Engineer: The target is a DNA-binding response regulator from Thermodesulfobacteriota, possibly a single domain of it: MIRIIIVDDHPIFRMGMKELLNQERDFSVCGLAEDIAGARIALAKHKPDVALVDISLSKENGLDLVKEIASHHKNIAVLVLSLHDESVWAERAIRAGAKGYVMKKQASASVITAVRNIMDGKIHLSPEIASILHDKLESGNN

The starting minibinder is: DKLEELLKELEKLVEEFKGNEEVRDILSFAQQFYEYFGKFKDEKSKKRLEKLLYQAIKEVEEAKQ

A model of the two together, with the target as the first chain:
């Protein structure tokens, strides 16, 4: 059973994503949060395998939560969800410790695959962005 | 039938406030889930869609204020 929490400040998105993910027999959405404070409670309470983190939280910097999970909960894989364009934000998310990036406008089409990929130890990005970041990481000295 | 009524109400609200970015985001989310769950014709999926559309309408009403 892959245990998932969702951190997002849009009730329609949290509700729909929970219902969608729970249709997978091996997925369980065990916690929901709408802000960083709620996310910390859910992380401690549920100890999930995956955290879906919206970095476009209206009052908070969601990348700070990504960094916190990556540093303090190393057994939790972070999948970033965002209204922001992947081409602009994916590198920041990955460098903060996320294992993947999904645009919220297309999440229903890809989120199940994304969760499966990151649980297999893969980085989930679009093929174009994955190629660009792969080249940067191999060629870059920091 | 209830689902159709909710969909028509949402479409009306979206047209009324189509210049509002928050409303467009809510619509985008609702449309995704409608398309996803609309493939399933069973009563459970229909009830799920009704809940989702009702929630979307509620959020659009709140965003316009």
């Amino acid at each position: 059973m892959i245990r998932i929490i969702i951190v997002d400040d849009h009730p329609i998105f949290r509700m729909g994503m929970k219902e969608l993910l729970n249709q997978e027999r091996d997925f369980s959405v065990c916690g929901l949060a709408e802000d960083i404070a709620g996310a910390r409670i859910a992380l401690a309470k549920h100890k999930p395998d995956v955290a879906l983190v919206d970095i476009s939280l209206s009052k908070e910097n969601g990348l700070d939560l990504v960094k916190e999970i990556a540093s303090h909960h190393k057994n939790i894989a972070v999948l970033v969800l965002s209204l922001h364009d992947e081409s602009v934000w994916a590198e920041r998310a990955i460098r903060a410790g996320a294992k993947g990036y999904v645009m919220k406008k297309q999440a229903s089409a890809s989120v199940i695959t994304a969760v499966r990929n990151i649980m297999d130890g893969k980085i989930h990005l679009s093929p174009e962005i994955a190629s660009i970041l792969h080249d940067k990481l191999e060629s870059g000295n920091n | 039938d209830k689902l159709e009524e909710l969909l028509k109400e949402l479409e009306k609200l979206v047209e009324e406030f189509k210049g509002n970015e928050e409303v467009r985001d809510i619509l985008s989310f609702a449309q995704q889930f409608y398309e996803y769950f609309g493939k399933f014709k069973d009563e459970k999926s229909k009830k799920r869609l009704e809940k989702l559309l009702y929630q979307a309408i509620k959020e659009v009403e709140e965003a316009k204020q």

Analyst: Each effect described rests on modelling, so structures and outcomes alike are computed, not measured.

Engineer: Weaker or stronger: the binder with Phe29→Lys/Ala56→Ser?

Analyst: Much weaker, by prediction, and no reliable pose emerges. Phe29, on the binder's second helix, lies against the target's His10, Ile12, Phe13, Leu83 and Lys104, while Ala56, on the third, just grazes target Ile12. A charge probably suits that largely nonpolar patch poorly, but either substitution could be responsible. The starting design remains the template.

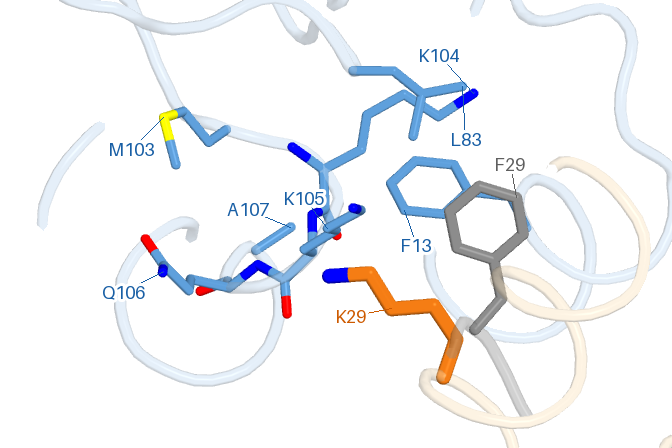
Phe29→Lys laid onto the earlier design's pose near target Phe13, Leu83 and Lys104, with the old side chain gray, the new one orange and target residues blue. Each close-up shows one of several predicted models, with close polar atoms joined by dashes; the text counts only contacts that most of the models share.

Engineer: After Phe33→Tyr/Ala56→Leu, does binding go down?

Analyst: Yes, predicted binding falls sharply, with no dependable pose. Phe33, on the second helix, rests on the target's Phe13, Gly16, Met17 and Leu20. An added hydroxyl may lack a partner there, or leucine may crowd position 56; this variant cannot separate the two.

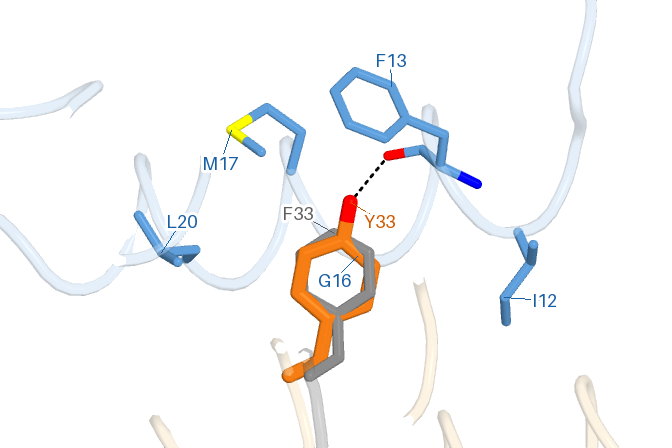
Phe33→Tyr with target Phe13, Gly16, Met17 and Leu20.

Engineer: Does Ala30→Gln make the binder less effective?

Analyst: Yes, far less in the model, which cannot place it with confidence. Ala30, on the second helix, only brushes the target's Ile12. So light a contact doesn't explain the loss, though there may be room only for a small side chain.

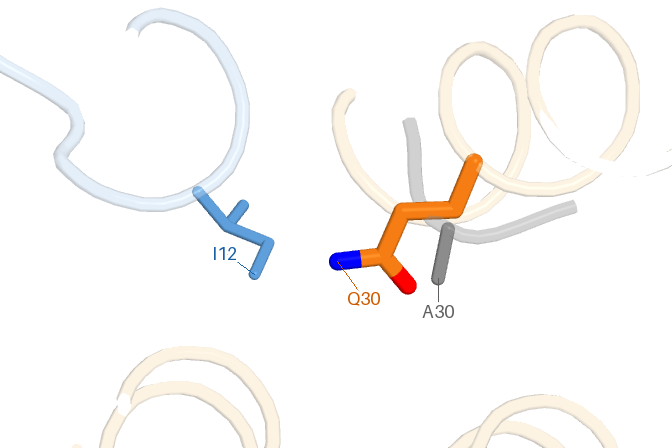
Ala30→Gln beside target Ile12.

Engineer: Is the binder weaker or stronger with Asp25→Ile?

Analyst: Stronger, as predicted. On the second helix, Asp25 touches only the target's Leu83, whereas isoleucine reaches His10 too. A branched hydrocarbon is probably a better neighbor for leucine than a carboxylate is. Binder Phe33 loses contact with target Leu20, and binder Phe37 with target Gln23, yet this variant becomes the template.

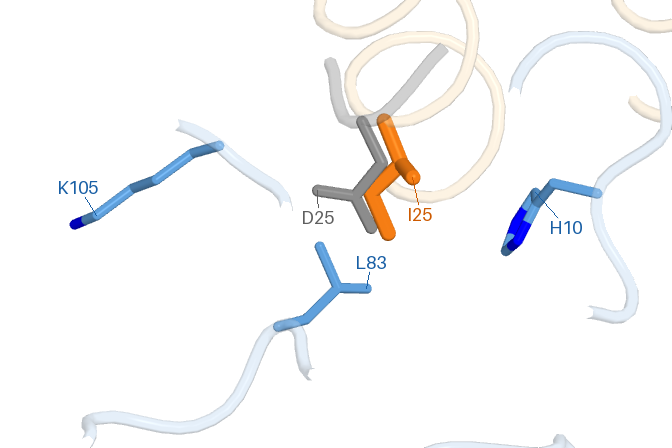
Asp25→Ile with target His10, Leu83 and Lys105.

Engineer: Does binding drop with Ile25→Glu/Tyr36→Phe?

Analyst: Yes, it is predicted to drop. Glu25 keeps the target's Leu83 but misses His10. Further along the helix, Phe36 keeps target Leu20 but lacks the tyrosine's contact with Ser108 and hydrogen bond to Gln23. Either loss could matter, so the template keeps Ile25 and Tyr36.

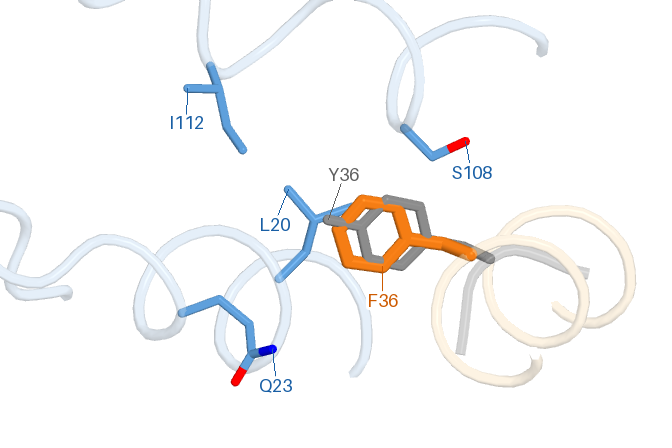
Tyr36→Phe with target Leu20, Gln23 and Ser108.

Engineer: Does Phe33→Met leave the binder less effective?

Analyst: Yes, much less, by prediction. The ring covers the target's Phe13, Gly16 and Met17, but methionine touches only Gly16. Binder Phe29 picks up Gly16 and Met17 while losing target His10 and Leu83. A flexible chain seems a poor replacement for a flat ring, even though both are hydrophobic.

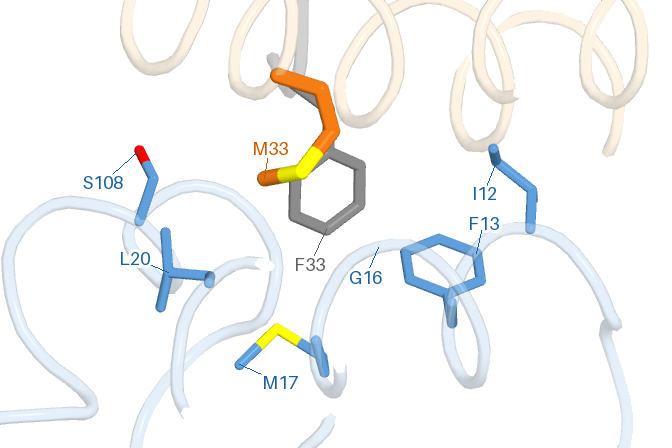
Phe33→Met with target Phe13, Gly16 and Met17.

Engineer: Weaker or stronger with Gln32→Met/Glu59→Asp?

Analyst: Stronger in the model, and both substitutions enter the template. Gln32, on the second helix, hydrogen-bonds to the target's Ser108 and the backbone of Lys104, Ala107 and Ser108. Methionine instead nestles against target Phe13, Lys105, Gln106 and Ser108. Asp59, on the third helix, preserves the glutamate's contacts with target Pro11 and Ile12, including a hydrogen bond to the Ile12 backbone. The new nonpolar packing may explain the gain, but neither substitution is isolated.

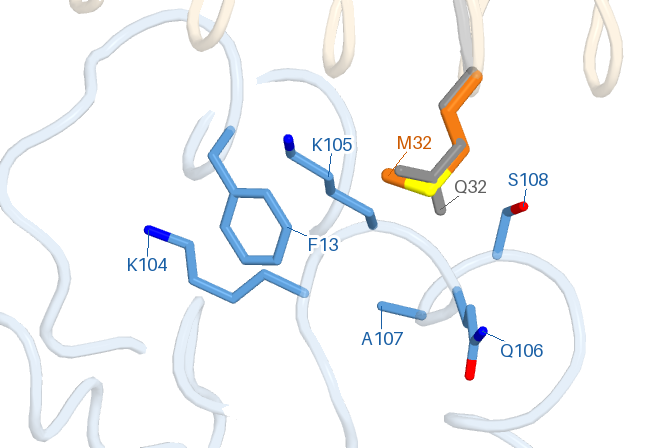
Gln32→Met with target Phe13, Lys105, Gln106 and Ser108.

Engineer: After Gln31→Arg, does binding fall?

Analyst: No, predicted binding stays about level. Neither side chain at this second-helix position makes lasting contact with the target, so the added charge presumably has no partner there. The template keeps Gln31.

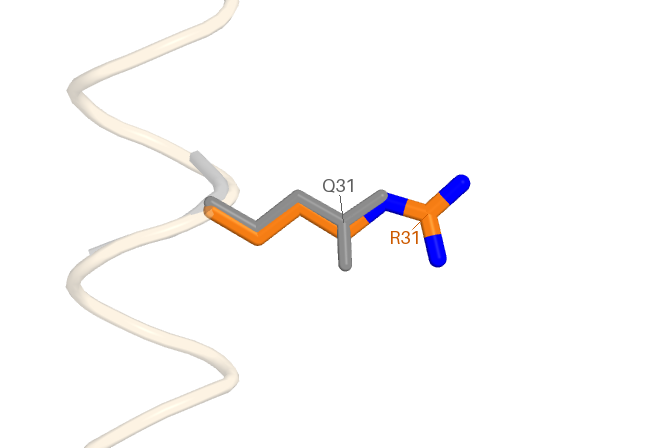
Gln31→Arg, with no target residue close enough to draw.

Engineer: Does Leu52→Lys render the binder less effective?

Analyst: Yes, far less, and the prediction finds no trustworthy pose. Leu52, on the third helix, sits against the target's Ile12 and Met15. Covering those hydrophobic side chains with lysine would likely mean burying an unpaired charge.

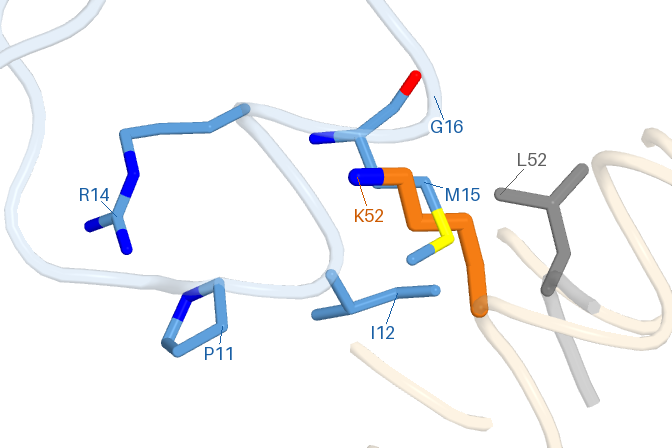
Leu52→Lys laid onto the earlier design's pose near target Ile12 and Met15.

Engineer: Which way does binding move with Phe29→Trp/Met32→Asn?

Analyst: It is predicted to weaken. Tryptophan keeps the phenylalanine's partners, but asparagine trades the methionine's packing for a hydrogen bond to the backbone of target Lys105. Binder Glu22 and Ile25 also let go of target His10, and binder Tyr36 loses its bond to target Gln23. The larger ring, the shorter polar side chain or both could be responsible.

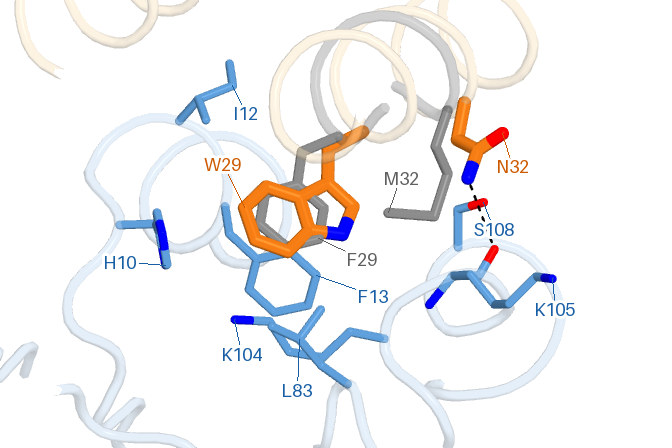
Phe29→Trp/Met32→Asn with target His10, Phe13, Leu83 and Lys105.

Engineer: With Phe29→Ser, does binding go down?

Analyst: Yes, it goes down in the model, though a pose survives. Serine touches only the target's Ile12, giving up His10, Phe13, Leu83 and Lys104. Binder Glu22 gains packing against target His10, and binder Met32 against target Ala107, but these apparently cannot make up for the ring.

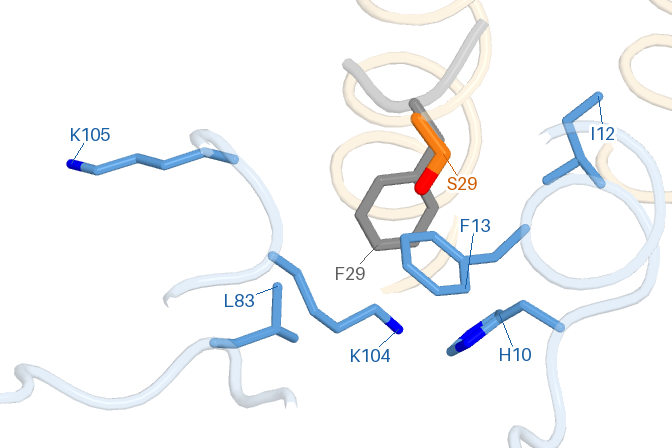
Phe29→Ser with target His10, Ile12, Phe13, Leu83 and Lys104.

Engineer: Is the binder less effective with Phe33→Ser?

Analyst: Yes, it is predicted to be much less effective and has no convincing pose. Serine is probably too small and polar to cover the target's Phe13, Gly16 and Met17. The same substitution costs less at position 29, suggesting that the interface depends more on Phe33.

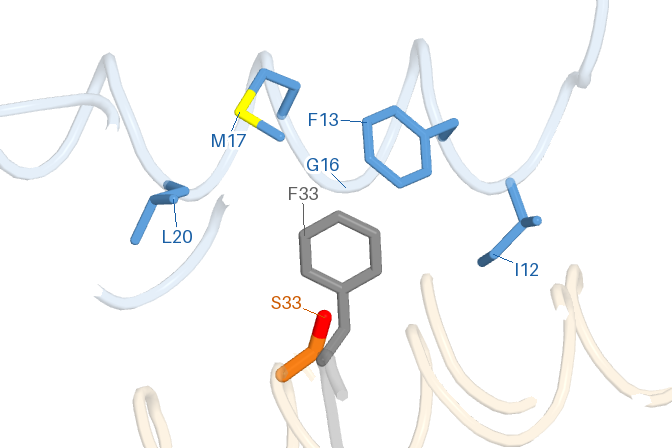
Phe33→Ser with target Phe13, Gly16 and Met17.

Engineer: Weaker or stronger: Ala56→Trp?

Analyst: Much weaker, by prediction. Ala56 now sits against the target's Ile12, which tryptophan hardly touches despite its size. Binder Phe29 loses target Ile12, Ile25 loses target His10 and Gln55 loses target Pro11, while new contacts form around target Gly16, Leu20 and Gln23. The bulk seems to force the binder into a poorer fit.

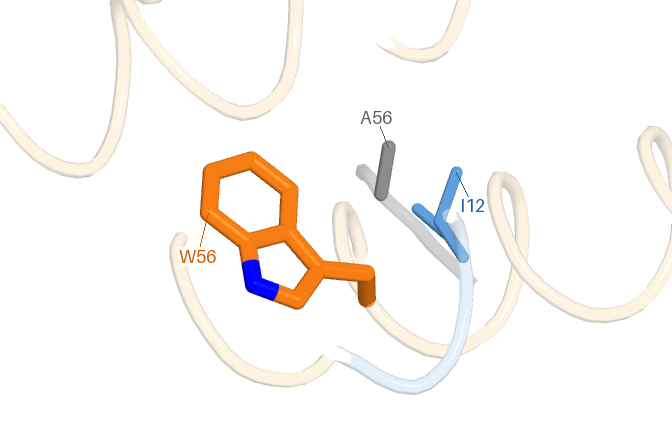
Ala56→Trp beside target Ile12, with the old binder laid onto the new pose.

Engineer: Does binding decline after Ser28→Asp?

Analyst: No, the prediction stays about level. Both residues, on the second helix, touch the target's Lys105, and aspartate adds a salt bridge to it. That attraction may only repay the cost of shedding water from the two charges. Ser28 stays in the template.

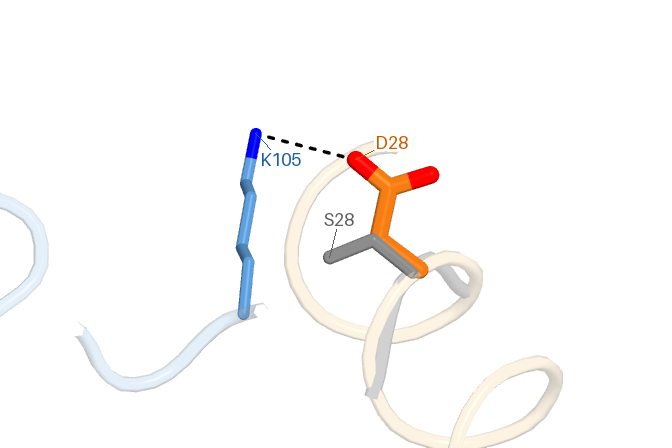
Ser28→Asp beside target Lys105.

Engineer: Does Ala30→Pro make the binder less effective?

Analyst: Yes, far less in the model, with no reliable pose. Alanine's faint contact with the target's Ile12 explains little. Proline cannot donate a backbone hydrogen bond, so it may distort the helix that carries binder Phe29 and Phe33.

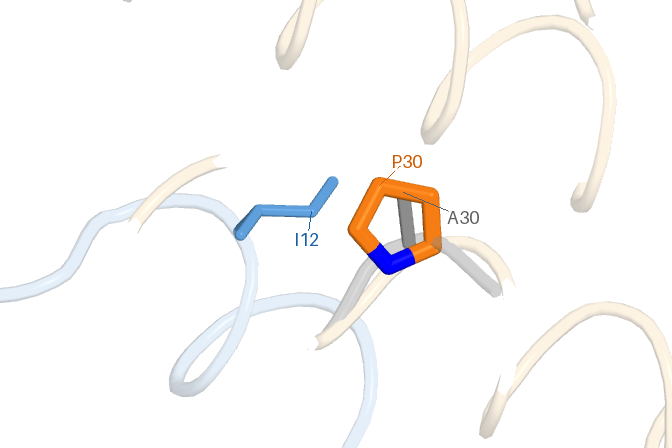
Ala30→Pro beside target Ile12.

Engineer: Is binding weaker or stronger with Phe37→Tyr?

Analyst: Predicted binding is much weaker. Phe37, on the second helix, leans on the target's Glu19 and Leu20. Tyrosine loses that packing and hydrogen-bonds to the Leu20 backbone instead. Satisfying the hydroxyl may pull the ring out of place.

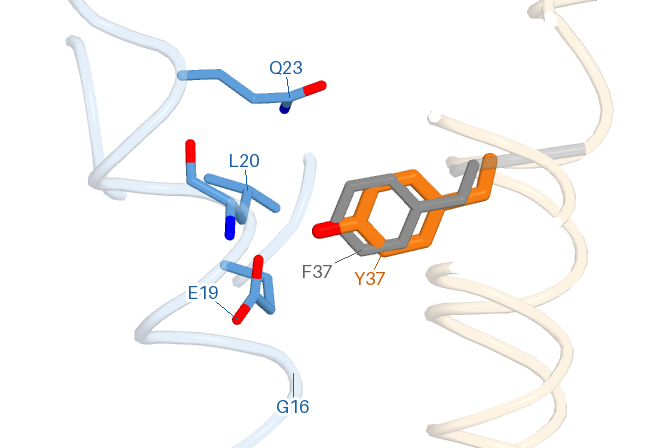
Phe37→Tyr with target Gly16, Glu19, Leu20 and Gln23.

Engineer: After Phe33→Arg/Ala56→Pro, does binding go down?

Analyst: Yes, steeply, and the model settles on no credible pose. Arginine would bring a charge to the target's Phe13, Gly16 and Met17, while proline could bend the third helix where alanine meets target Ile12. Either might be enough.

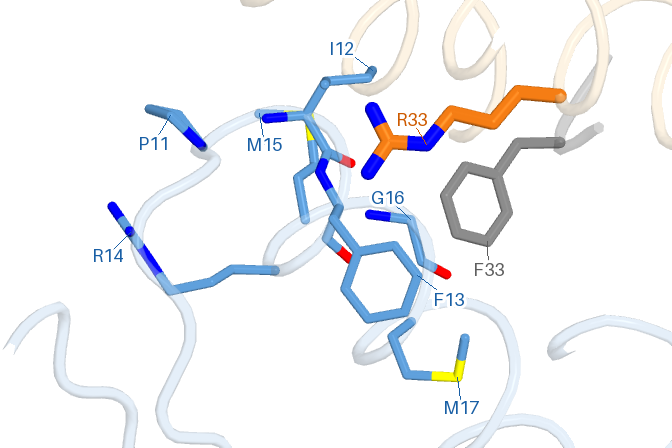
Phe33→Arg laid onto the earlier design's pose near target Phe13, Gly16 and Met17.

Engineer: Does Tyr36→Phe alone render the binder less effective?

Analyst: No, it is predicted to be about equally effective. The ring still contacts the target's Leu20 and Ser108, so the lost hydrogen bond to Gln23 seems dispensable. That points to Glu25 as the likelier cause of the Ile25→Glu/Tyr36→Phe loss, although the template has since changed. Tyr36 stays.

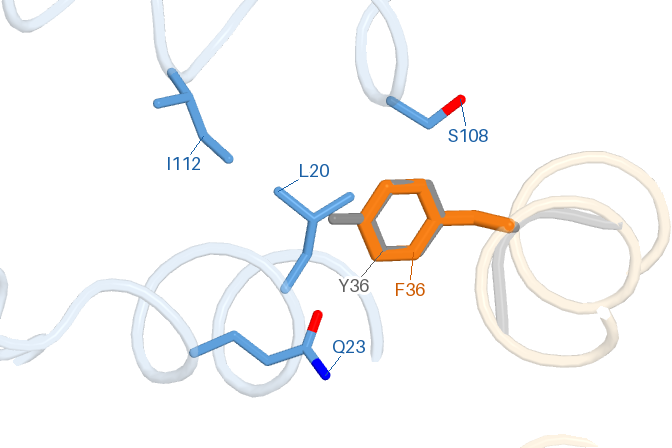
Tyr36→Phe with target Leu20, Gln23 and Ser108.

Engineer: Weaker or stronger with Lys58→Arg?

Analyst: Neither, by prediction. This third-helix position keeps its charge and has no steady hold on the target either way. Binder Tyr36 loses its hydrogen bond to target Gln23, again with little apparent cost. The template keeps Lys58.

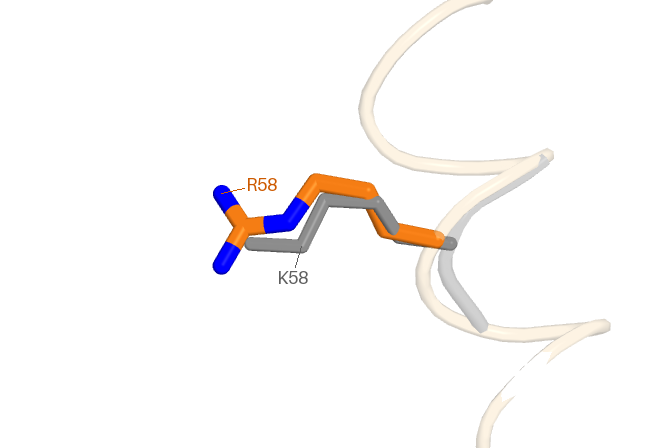
Lys58→Arg, with no target residue close enough to draw.

Engineer: Which design comes out best overall?

Analyst: The template carrying Asp25→Ile/Gln32→Met/Glu59→Asp, which has a confidently modelled interface and is predicted to bind more strongly than the starting design: DKLEELLKELEKLVEEFKGNEEVRIILSFAQMFYEYFGKFKDEKSKKRLEKLLYQAIKDVEEAKQ

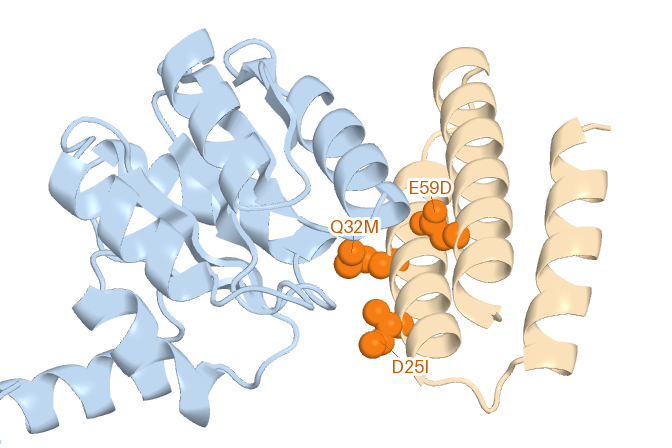
The whole final complex, with the target pale blue, the binder pale orange and the side chains that differ from the start as orange spheres.

Engineer: What does this target want from a binder?

Analyst: The predictions favor closely fitted hydrophobic side chains along the binder's second helix. Phe33 covers the target's Phe13, Gly16 and Met17, Phe29 spans the patch from target Ile12 to Leu83, and Phe37 meets target Glu19 and Leu20. Isoleucine suits position 25, beside target His10 and Leu83, and either tyrosine or phenylalanine serves at 36. Met32, reaching target Phe13, is favored as a pair with Asp59, which bonds to the target's Ile12 backbone.

On the third helix, the predictions favor leucine at 52, against target Ile12 and Met15, and a small alanine at 56. Binder Glu22, Arg48 and Gln55 also contact the target, but their importance is untested. Positions 28, 31 and 58 tolerate the substitutions tried without benefit.

The predictions argue against charge at 52, bulk at 56, glutamine or proline at 30, a hydroxyl on the ring at 37, and giving up the rings at 29 or 33. A new hydrogen bond or salt bridge alone brings no predicted gain in these variants, so preserving nonpolar packing comes first.